Glutathione-dependent peroxiredoxin (Pseudomonadota): minibinder design notes

The target is a glutathione-dependent peroxiredoxin from Pseudomonadota, possibly one domain of the full protein: MEKRNITGGFSGAKVILFAVPGAFTPACSEKHLPGYESLHDDLIAAGADKVACLSVNDAFVMNQCARSQSIEKVMMLPDGNAEFTRKMGMLVSRESNGMGMRSWRYSMFVEDGSISKIFSESGLTDNPPGVPLKHSDAQTMLNFFRSR

The first template is a 94-residue minibinder: DDDDEEEDILSSLSKAADSMRDLVEKAIEAAFGSEEEALEFFRSEFDGETVVVILRFAIRRAKEILEENGSISPEIIEAIKRLSKLKDKFEEAQ

The two are predicted to dock like this:
Amino acid sequence: MEKRNITGGFSGAKVILFAVPGAFTPACSEKHLPGYESLHDDLIAAGADKVACLSVNDAFVMNQCARSQSIEKVMMLPDGNAEFTRKMGMLVSRESNGMGMRSWRYSMFVEDGSISKIFSESGLTDNPPGVPLKHSDAQTMLNFFRSR
Amino acid sequence: DDDDEEEDILSSLSKAADSMRDLVEKAIEAAFGSEEEALEFFRSEFDGETVVVILRFAIRRAKEILEENGSISPEIIEAIKRLSKLKDKFEEAQ
């Protein structure tokens, strides 16, 4: 990728973003975040500049989550006011679990500020009975990069 | 350095979120126009899975506009139906 493009000036970074319904939640703590941390260097080698974890949580919560899981490579992105999540159309109610409004589970690859791919978990809805990790995991993202 | 890299990352993500707004607006506008032109655009720009995400958001945004106006709008209700049909076509092609 070139550092500049003809229409937008500087070429933006190549970013993998994955979003979790909440820091410290079981699937996040056990699978989603650790998966991206474990495959981080493979994802960078495959073409990404950065891998970031987003959650509708404040920075204090996100920092503690990263520390508790020994996250050293994945960038933690607090979206505590849900501004990014609302703009992406991923804001859902988790009020049935006492969690308020949260992000749906998804991953996304952004090149130069342009959306190249979104892996959204199936069945986006408010107050879901559960949100499995089937499409937005790190291995799926890595397979995508390797097939391009 | 690290500060410049972080700003580039956040800028890229911010542009992506802004572009989602534009894509959603384009989808809603297409619901009042040609379905065939909308299908051609979205097929040329994105894979079907990504298009489904965009259309799902467009439907939700149209529903929010309906609620915000506090009134029933037949035009917006029809747009929601057209967007739902368009989304179903991309889902069936998966």

Structures and outcomes alike are a prediction model's reading of the interface, not laboratory measurements.

The first candidate carries T50N, a substitution in the binder's helix 3. It is expected to reduce affinity sharply, so the template stays as it is. Thr50 hydrogen-bonds to the backbone of the target's Ile118 and also rests against that residue's side chain. Asn50 keeps the hydrogen bond but loses the side-chain contact. Asn is more polar than Thr and lacks its methyl group, which probably suits a site beside Ile less well. Two hydrogen bonds elsewhere also go, from Ser12 to Ala13 and from Arg60 to Gly89.

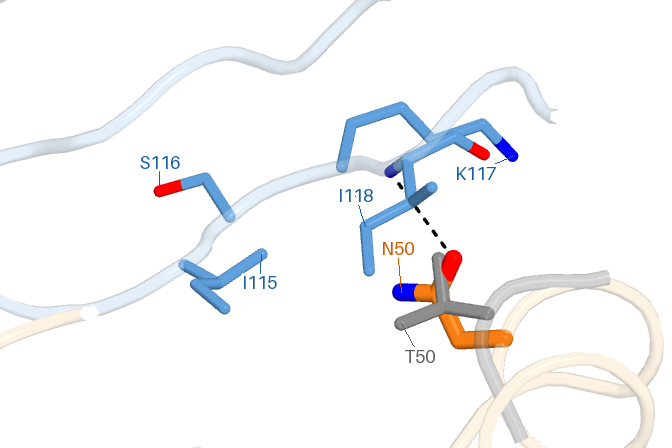
Close-up of T50N, with the old side chain in gray, the new one in orange and the target's Ile115, Ser116, Lys117 and Ile118 in blue. Only one of the repeated predictions is pictured each time, with dashes for its possible hydrogen bonds; only those that persist from model to model count as bonds in the text.

The next candidate has R56G, also in helix 3. This substitution is expected to enhance affinity, and it is carried into the template. Arg56 hydrogen-bonds to the target's Ser120 and lies against Leu124, whereas Gly56 has no steady contact with the target. The binder's Arg60 now reaches Leu124 instead. One plausible reading is that removing a long side chain makes room for Arg60, though the contacts alone don't show why losing a hydrogen bond should help.

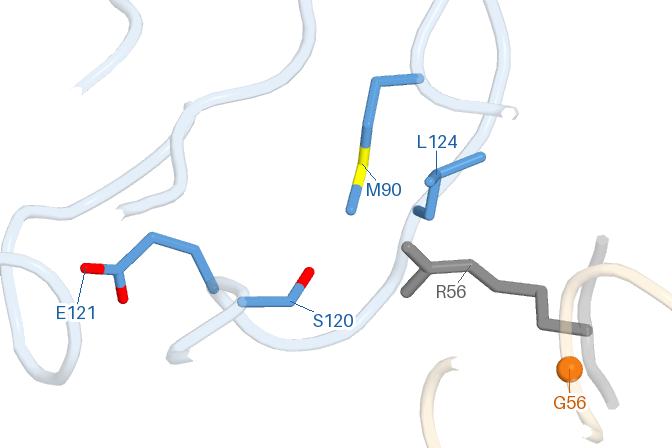
Close-up of R56G with the target's Met90, Ser120, Glu121 and Leu124.

K15R, in helix 1, is the following substitution. It is expected to leave affinity about unchanged, and the template is kept. Lys15 touches the target's Gly113. Arg15 does too, and adds a salt bridge and a backbone hydrogen bond, both with Asp112. These extra polar contacts bring no predicted gain, perhaps because water already satisfies such charged groups well.

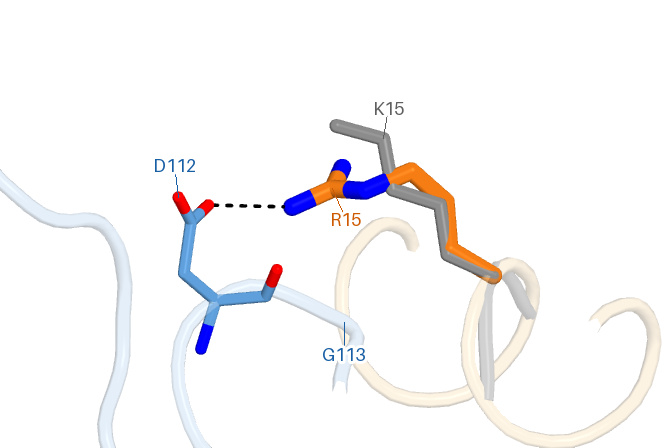
Close-up of K15R with the target's Asp112 and Gly113.

T50N is then tried again, this time on the template that contains Gly56. Once more it is expected to reduce affinity sharply, and it is not kept. Asn50 hydrogen-bonds to the backbone of both Ser116 and Ile118 and touches Lys117, but the apolar contact of Thr50 with Ile118 is missing again. The binder's Asp47 also loses its salt bridge with Lys117. As before, the more polar side chain is a likely part of the problem, and an additional hydrogen bond does not make up for it.

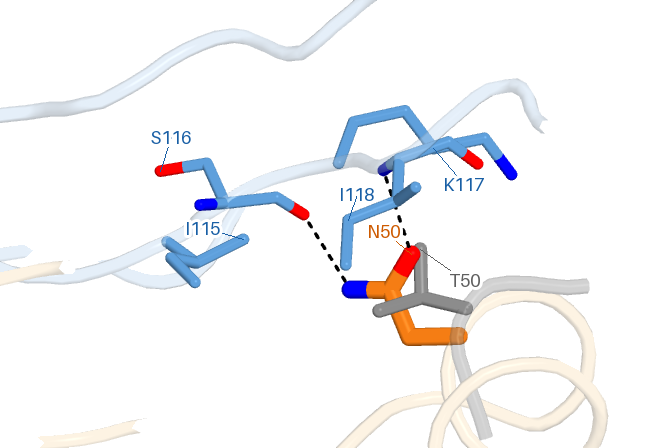
Close-up of T50N on the newer template, with the target's Ile115, Ser116, Lys117 and Ile118.

In the next candidate the substitution is F57I, in helix 3. It is expected to enhance affinity and joins the template, which now holds both Gly56 and Ile57. Phe57 sits against the target's Met88 and Gly89; Ile57 sits against Gly89 and Met90. Around it, Val53 gains a contact with Ser120, Ala16 gains one with Ile115, and Arg60 moves its hydrogen bond from the backbone of Gly89 to that of Leu91. A smaller apolar side chain may simply fit better here than a bulky aromatic ring.

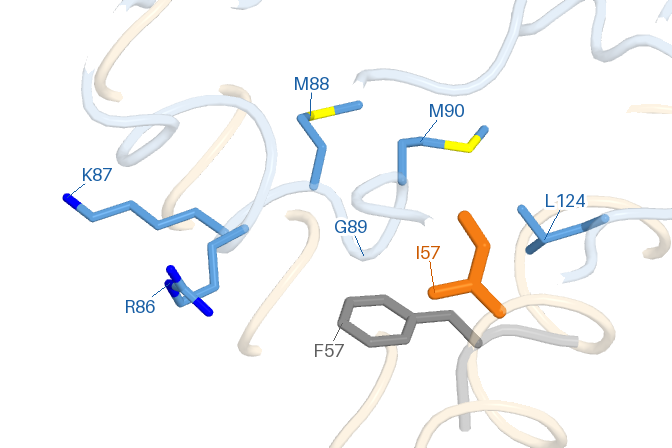
Close-up of F57I with the target's Arg86, Lys87, Met88, Gly89, Met90 and Leu124.

D4W changes a residue near the start of helix 1. Affinity is expected to stay about level, and the template does not change. Asp4 has no steady contact with the target, while Trp4 touches Lys3, Gly12, Ala13 and Asp49 and hydrogen-bonds to Asp49. That is a lot of new contact for no predicted benefit, and the contacts do not explain why.

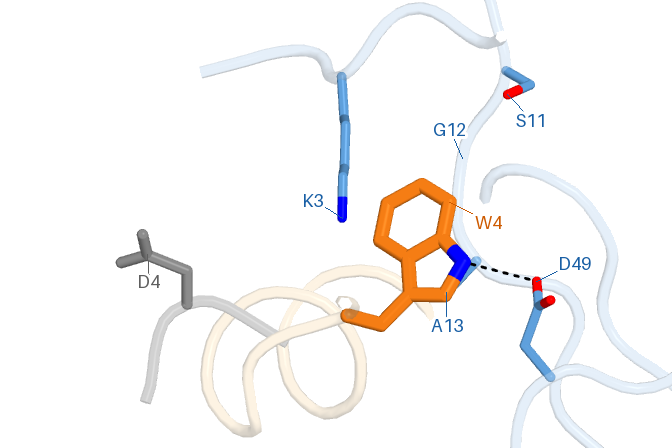
Close-up of D4W, the old binder laid onto the new pose, with the target's Lys3, Ser11, Gly12, Ala13 and Asp49.

One position along, E5D is expected to make little difference to affinity, and the template stands. In this template Glu5 only grazes the target's Asp49 and Lys50, and the shorter Asp5 has no steady contact at all. With so little contact to begin with, shortening the side chain probably costs little.

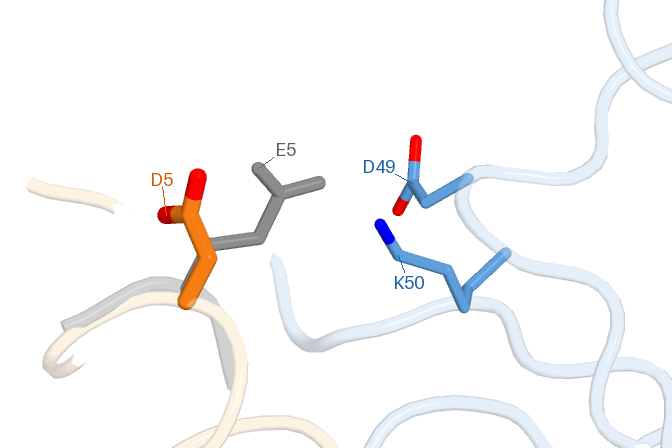
Close-up of E5D with the target's Asp49 and Lys50.

R60H, in helix 3, is likewise expected to leave affinity much as it was, and is not carried forward. Arg60 hydrogen-bonds to the backbone of the target's Leu91, rests on Leu124 and forms a salt bridge with Asp126. His60 keeps the first two contacts and loses the third. The salt bridge seems to contribute little, as can happen when water competes for the charges. Thr50 also loses its hydrogen bond to Ile118 in this model, without a predicted penalty.

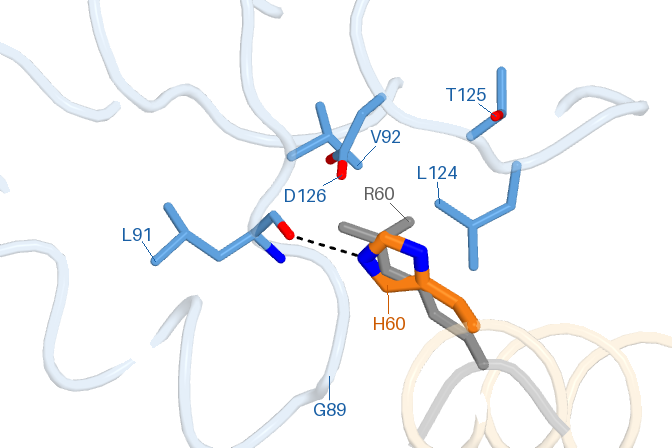
Close-up of R60H with the target's Gly89, Leu91, Val92, Leu124, Thr125 and Asp126.

With I9A, in helix 1, affinity is again expected to hold about steady, so the template remains. Ile9 lies against the target's Val15 and Lys50, and Ala9 still meets both. Ala offers less apolar surface, but keeping the same two neighbors may be enough to offset that.

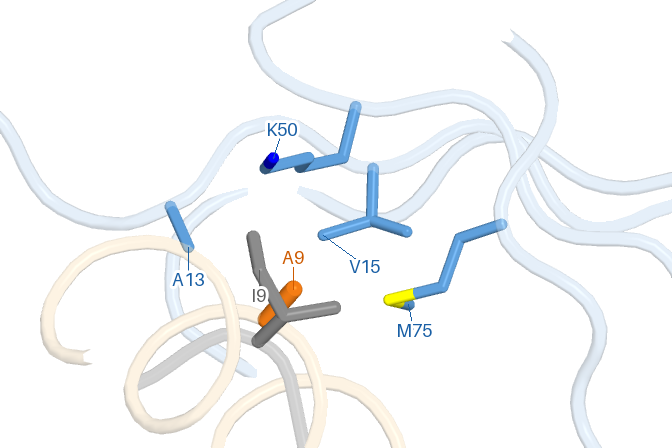
Close-up of I9A with the target's Ala13, Val15, Lys50 and Met75.

D1N replaces the binder's first residue, in a loop. It is expected to have next to no effect on affinity and is not adopted. Neither Asp1 nor Asn1 makes a steady contact with the target, so removing the negative charge probably has little to act on.

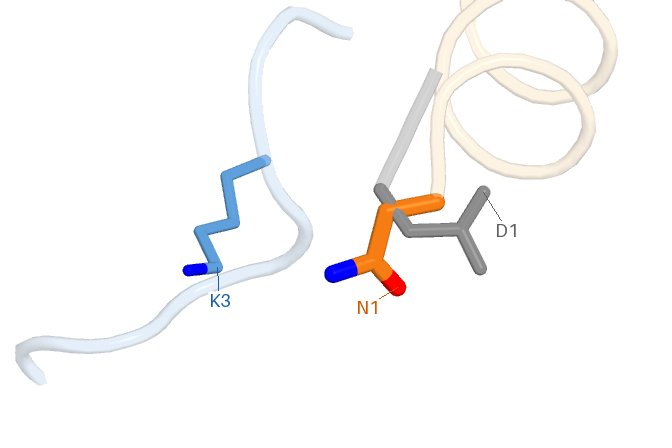
Close-up of D1N with the target's Lys3.

D8E, in helix 1, is expected to keep affinity about where it was, and the template is retained. Asp8 barely reaches the target's Ala13; the longer Glu8 touches both Phe10 and Ala13. The added contact is between an acidic side chain and apolar ones, a pairing that probably offers little.

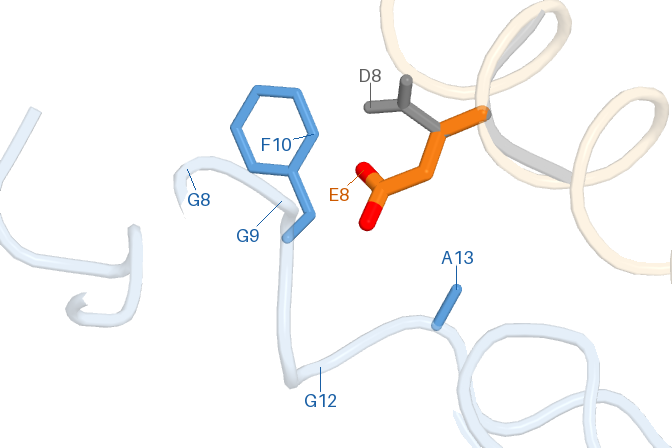
Close-up of D8E with the target's Gly8, Gly9, Phe10, Gly12 and Ala13.

R21M, farther along helix 1, is expected to bring no clear change in affinity, and the template carries on without it. Arg21 places a positive charge close to the target's Lys87. Met21 removes that clash of like charges and touches Lys87 instead, while Ala16 loses its contact with Ile115. The original repulsion may be mild, since long charged side chains can often turn away from each other.

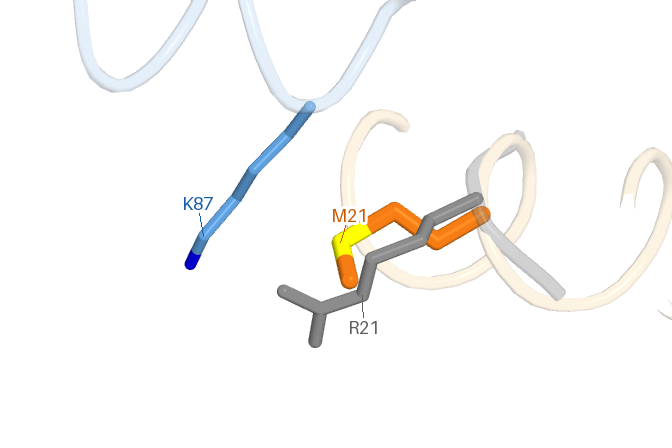
Close-up of R21M with the target's Lys87.

A17V, also in helix 1, is expected to leave affinity roughly the same, and it too is set aside. Ala17 sits against the target's Phe84, Lys87 and Met88, and Val17 meets the same three. Nearby, Leu13 loses its contact with Val110 and Asp18 its salt bridge with Lys87, while Ile9 gains a contact with Met75. The small increase in apolar size may be balanced by these shifts.

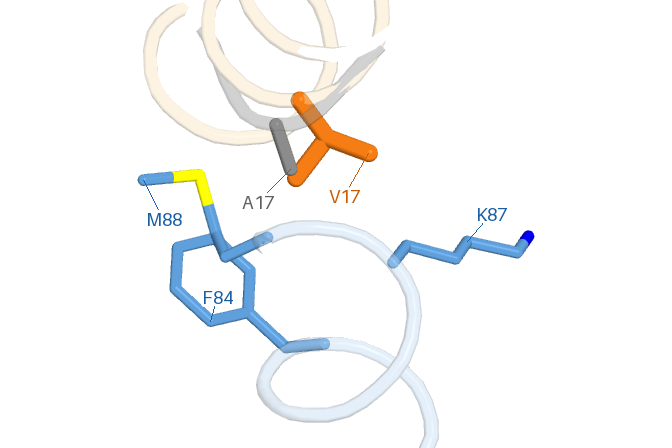
Close-up of A17V with the target's Phe84, Lys87 and Met88.

E5K returns to position 5 and reverses its charge. Affinity is expected to be about the same, with no change to the template. Lys5 has no steady contact with the target, where Glu5 only grazes Asp49 and Lys50. Since both a shorter acid and a base are tolerated, the position is probably too loosely engaged for its charge to matter much.

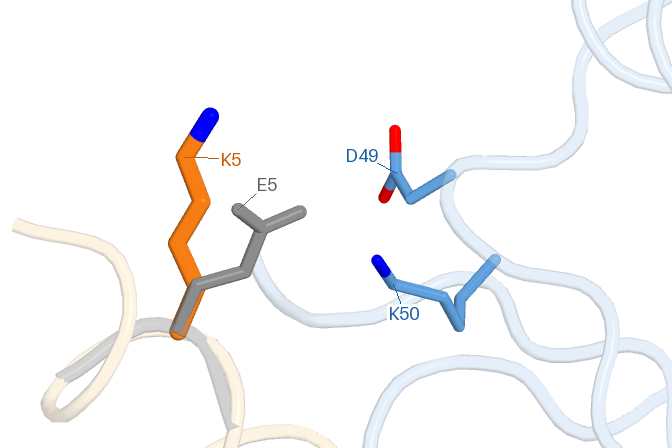
Close-up of E5K with the target's Asp49 and Lys50.

F46L lies in the loop before helix 3. It is expected to affect affinity very little, and the template keeps its Phe. Both side chains only brush the target's Ile115. Met20 gains a contact with Ile118 and Ala16 loses one with Ile115. Exchanging one apolar side chain for another at such a light contact probably changes little.

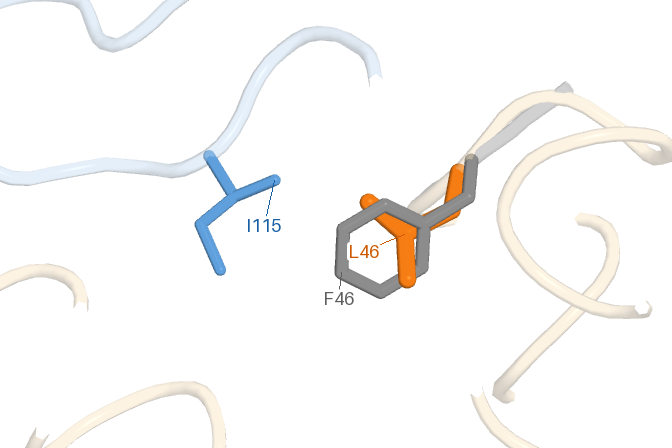
Close-up of F46L with the target's Ile115.

In the same loop, D47E is expected to hold affinity about level and is not carried forward. Asp47 and Glu47 both touch the target's Lys117 and form a salt bridge with it. The negative charge is what they share, and it seems to matter more than side-chain length. Thr50 no longer touches the side chain of Ile118 here, yet no loss is predicted.

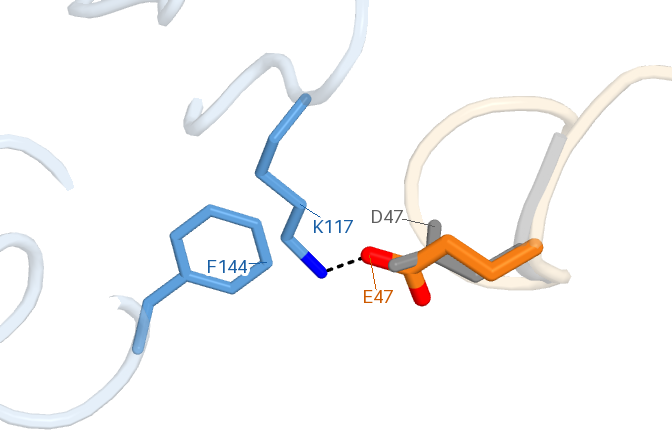
Close-up of D47E with the target's Lys117 and Phe144.

M20R, in helix 1, is expected to reduce affinity sharply, and the template keeps Met20. Met20 lies against the target's Met88 and Ile115. Arg20 still touches both and adds hydrogen bonds to the backbone of Lys87 and Met88. Even so, it brings a positive charge to an apolar site that is also near Lys87, which is a likely reason for the loss.

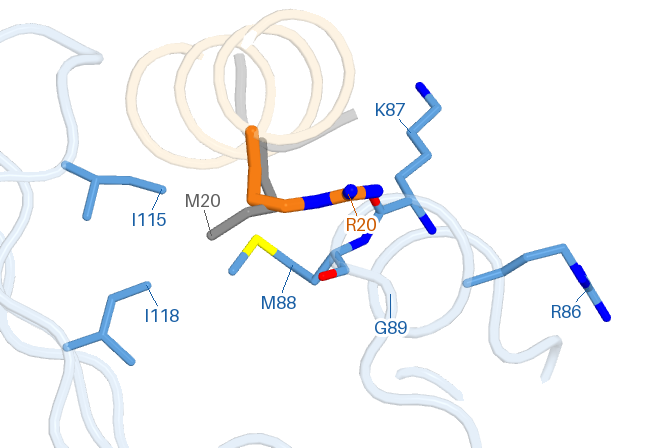
Close-up of M20R with the target's Arg86, Lys87, Met88, Gly89, Ile115 and Ile118.

K15L revisits position 15. It is expected to leave affinity about unchanged, and the template stays as it is. Leu15, like Lys15, touches the target's Gly113. With Arg and Leu both tolerated, this position appears to have no strong preference for charge.

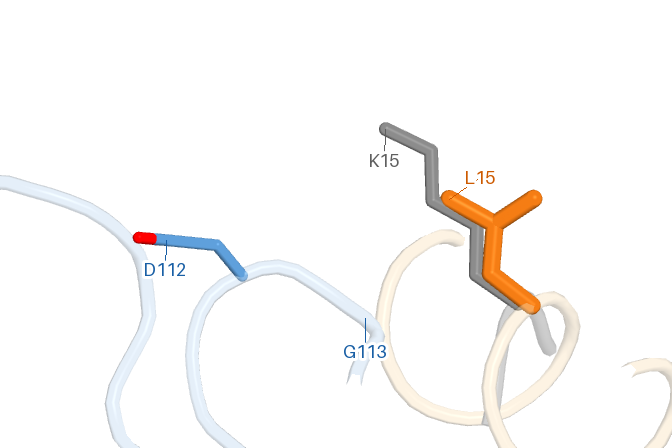
Close-up of K15L with the target's Asp112 and Gly113.

The best design overall is therefore the template with R56G and F57I, which together are expected to enhance affinity greatly over the starting minibinder: DDDDEEEDILSSLSKAADSMRDLVEKAIEAAFGSEEEALEFFRSEFDGETVVVILGIAIRRAKEILEENGSISPEIIEAIKRLSKLKDKFEEAQ

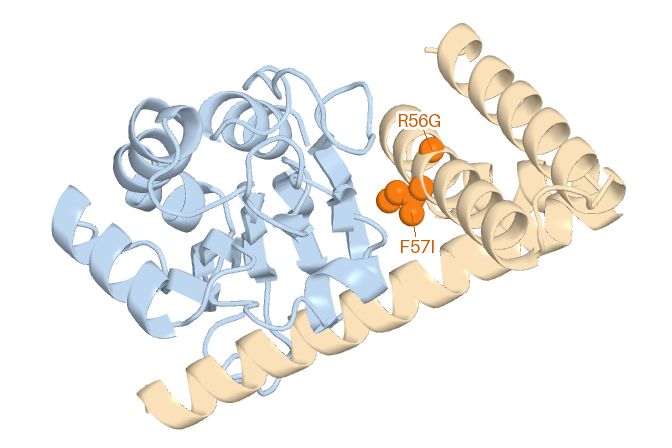
The whole final complex, with the target in pale blue, the binder in pale orange and the side chains that differ from the start as orange spheres.

For this target, the predictions favor a binder that meets the apolar patch around Met88 and Ile115 with an uncharged, apolar side chain. Met20 does this, and Arg there is strongly disfavored despite its new hydrogen bonds. Beside Ile118, Thr50 is favored over Asn on both templates. The reason is less certain, because some neutral candidates also lose one of Thr50's contacts. Next to Gly89 and Met90, a mid-sized apolar residue such as Ile57 is preferred to Phe. At position 56 a long Arg is not needed, though Gly is the only replacement tried.

Lys117 is matched by an acid at position 47, and either Asp or Glu serves. Position 17 accepts Ala or Val against Phe84, Lys87 and Met88. Positions 1, 4, 5, 8, 15 and 21 tolerate the changes tried, so they look like poor places to seek large gains. Leu10, Leu13 and Val53 also supply apolar contact, but they were never varied, so their importance is untested. The broader caution is to avoid judging a substitution by the number of contacts it adds: D4W and K15R gain several with no expected benefit, and M20R gains hydrogen bonds while its predicted affinity falls.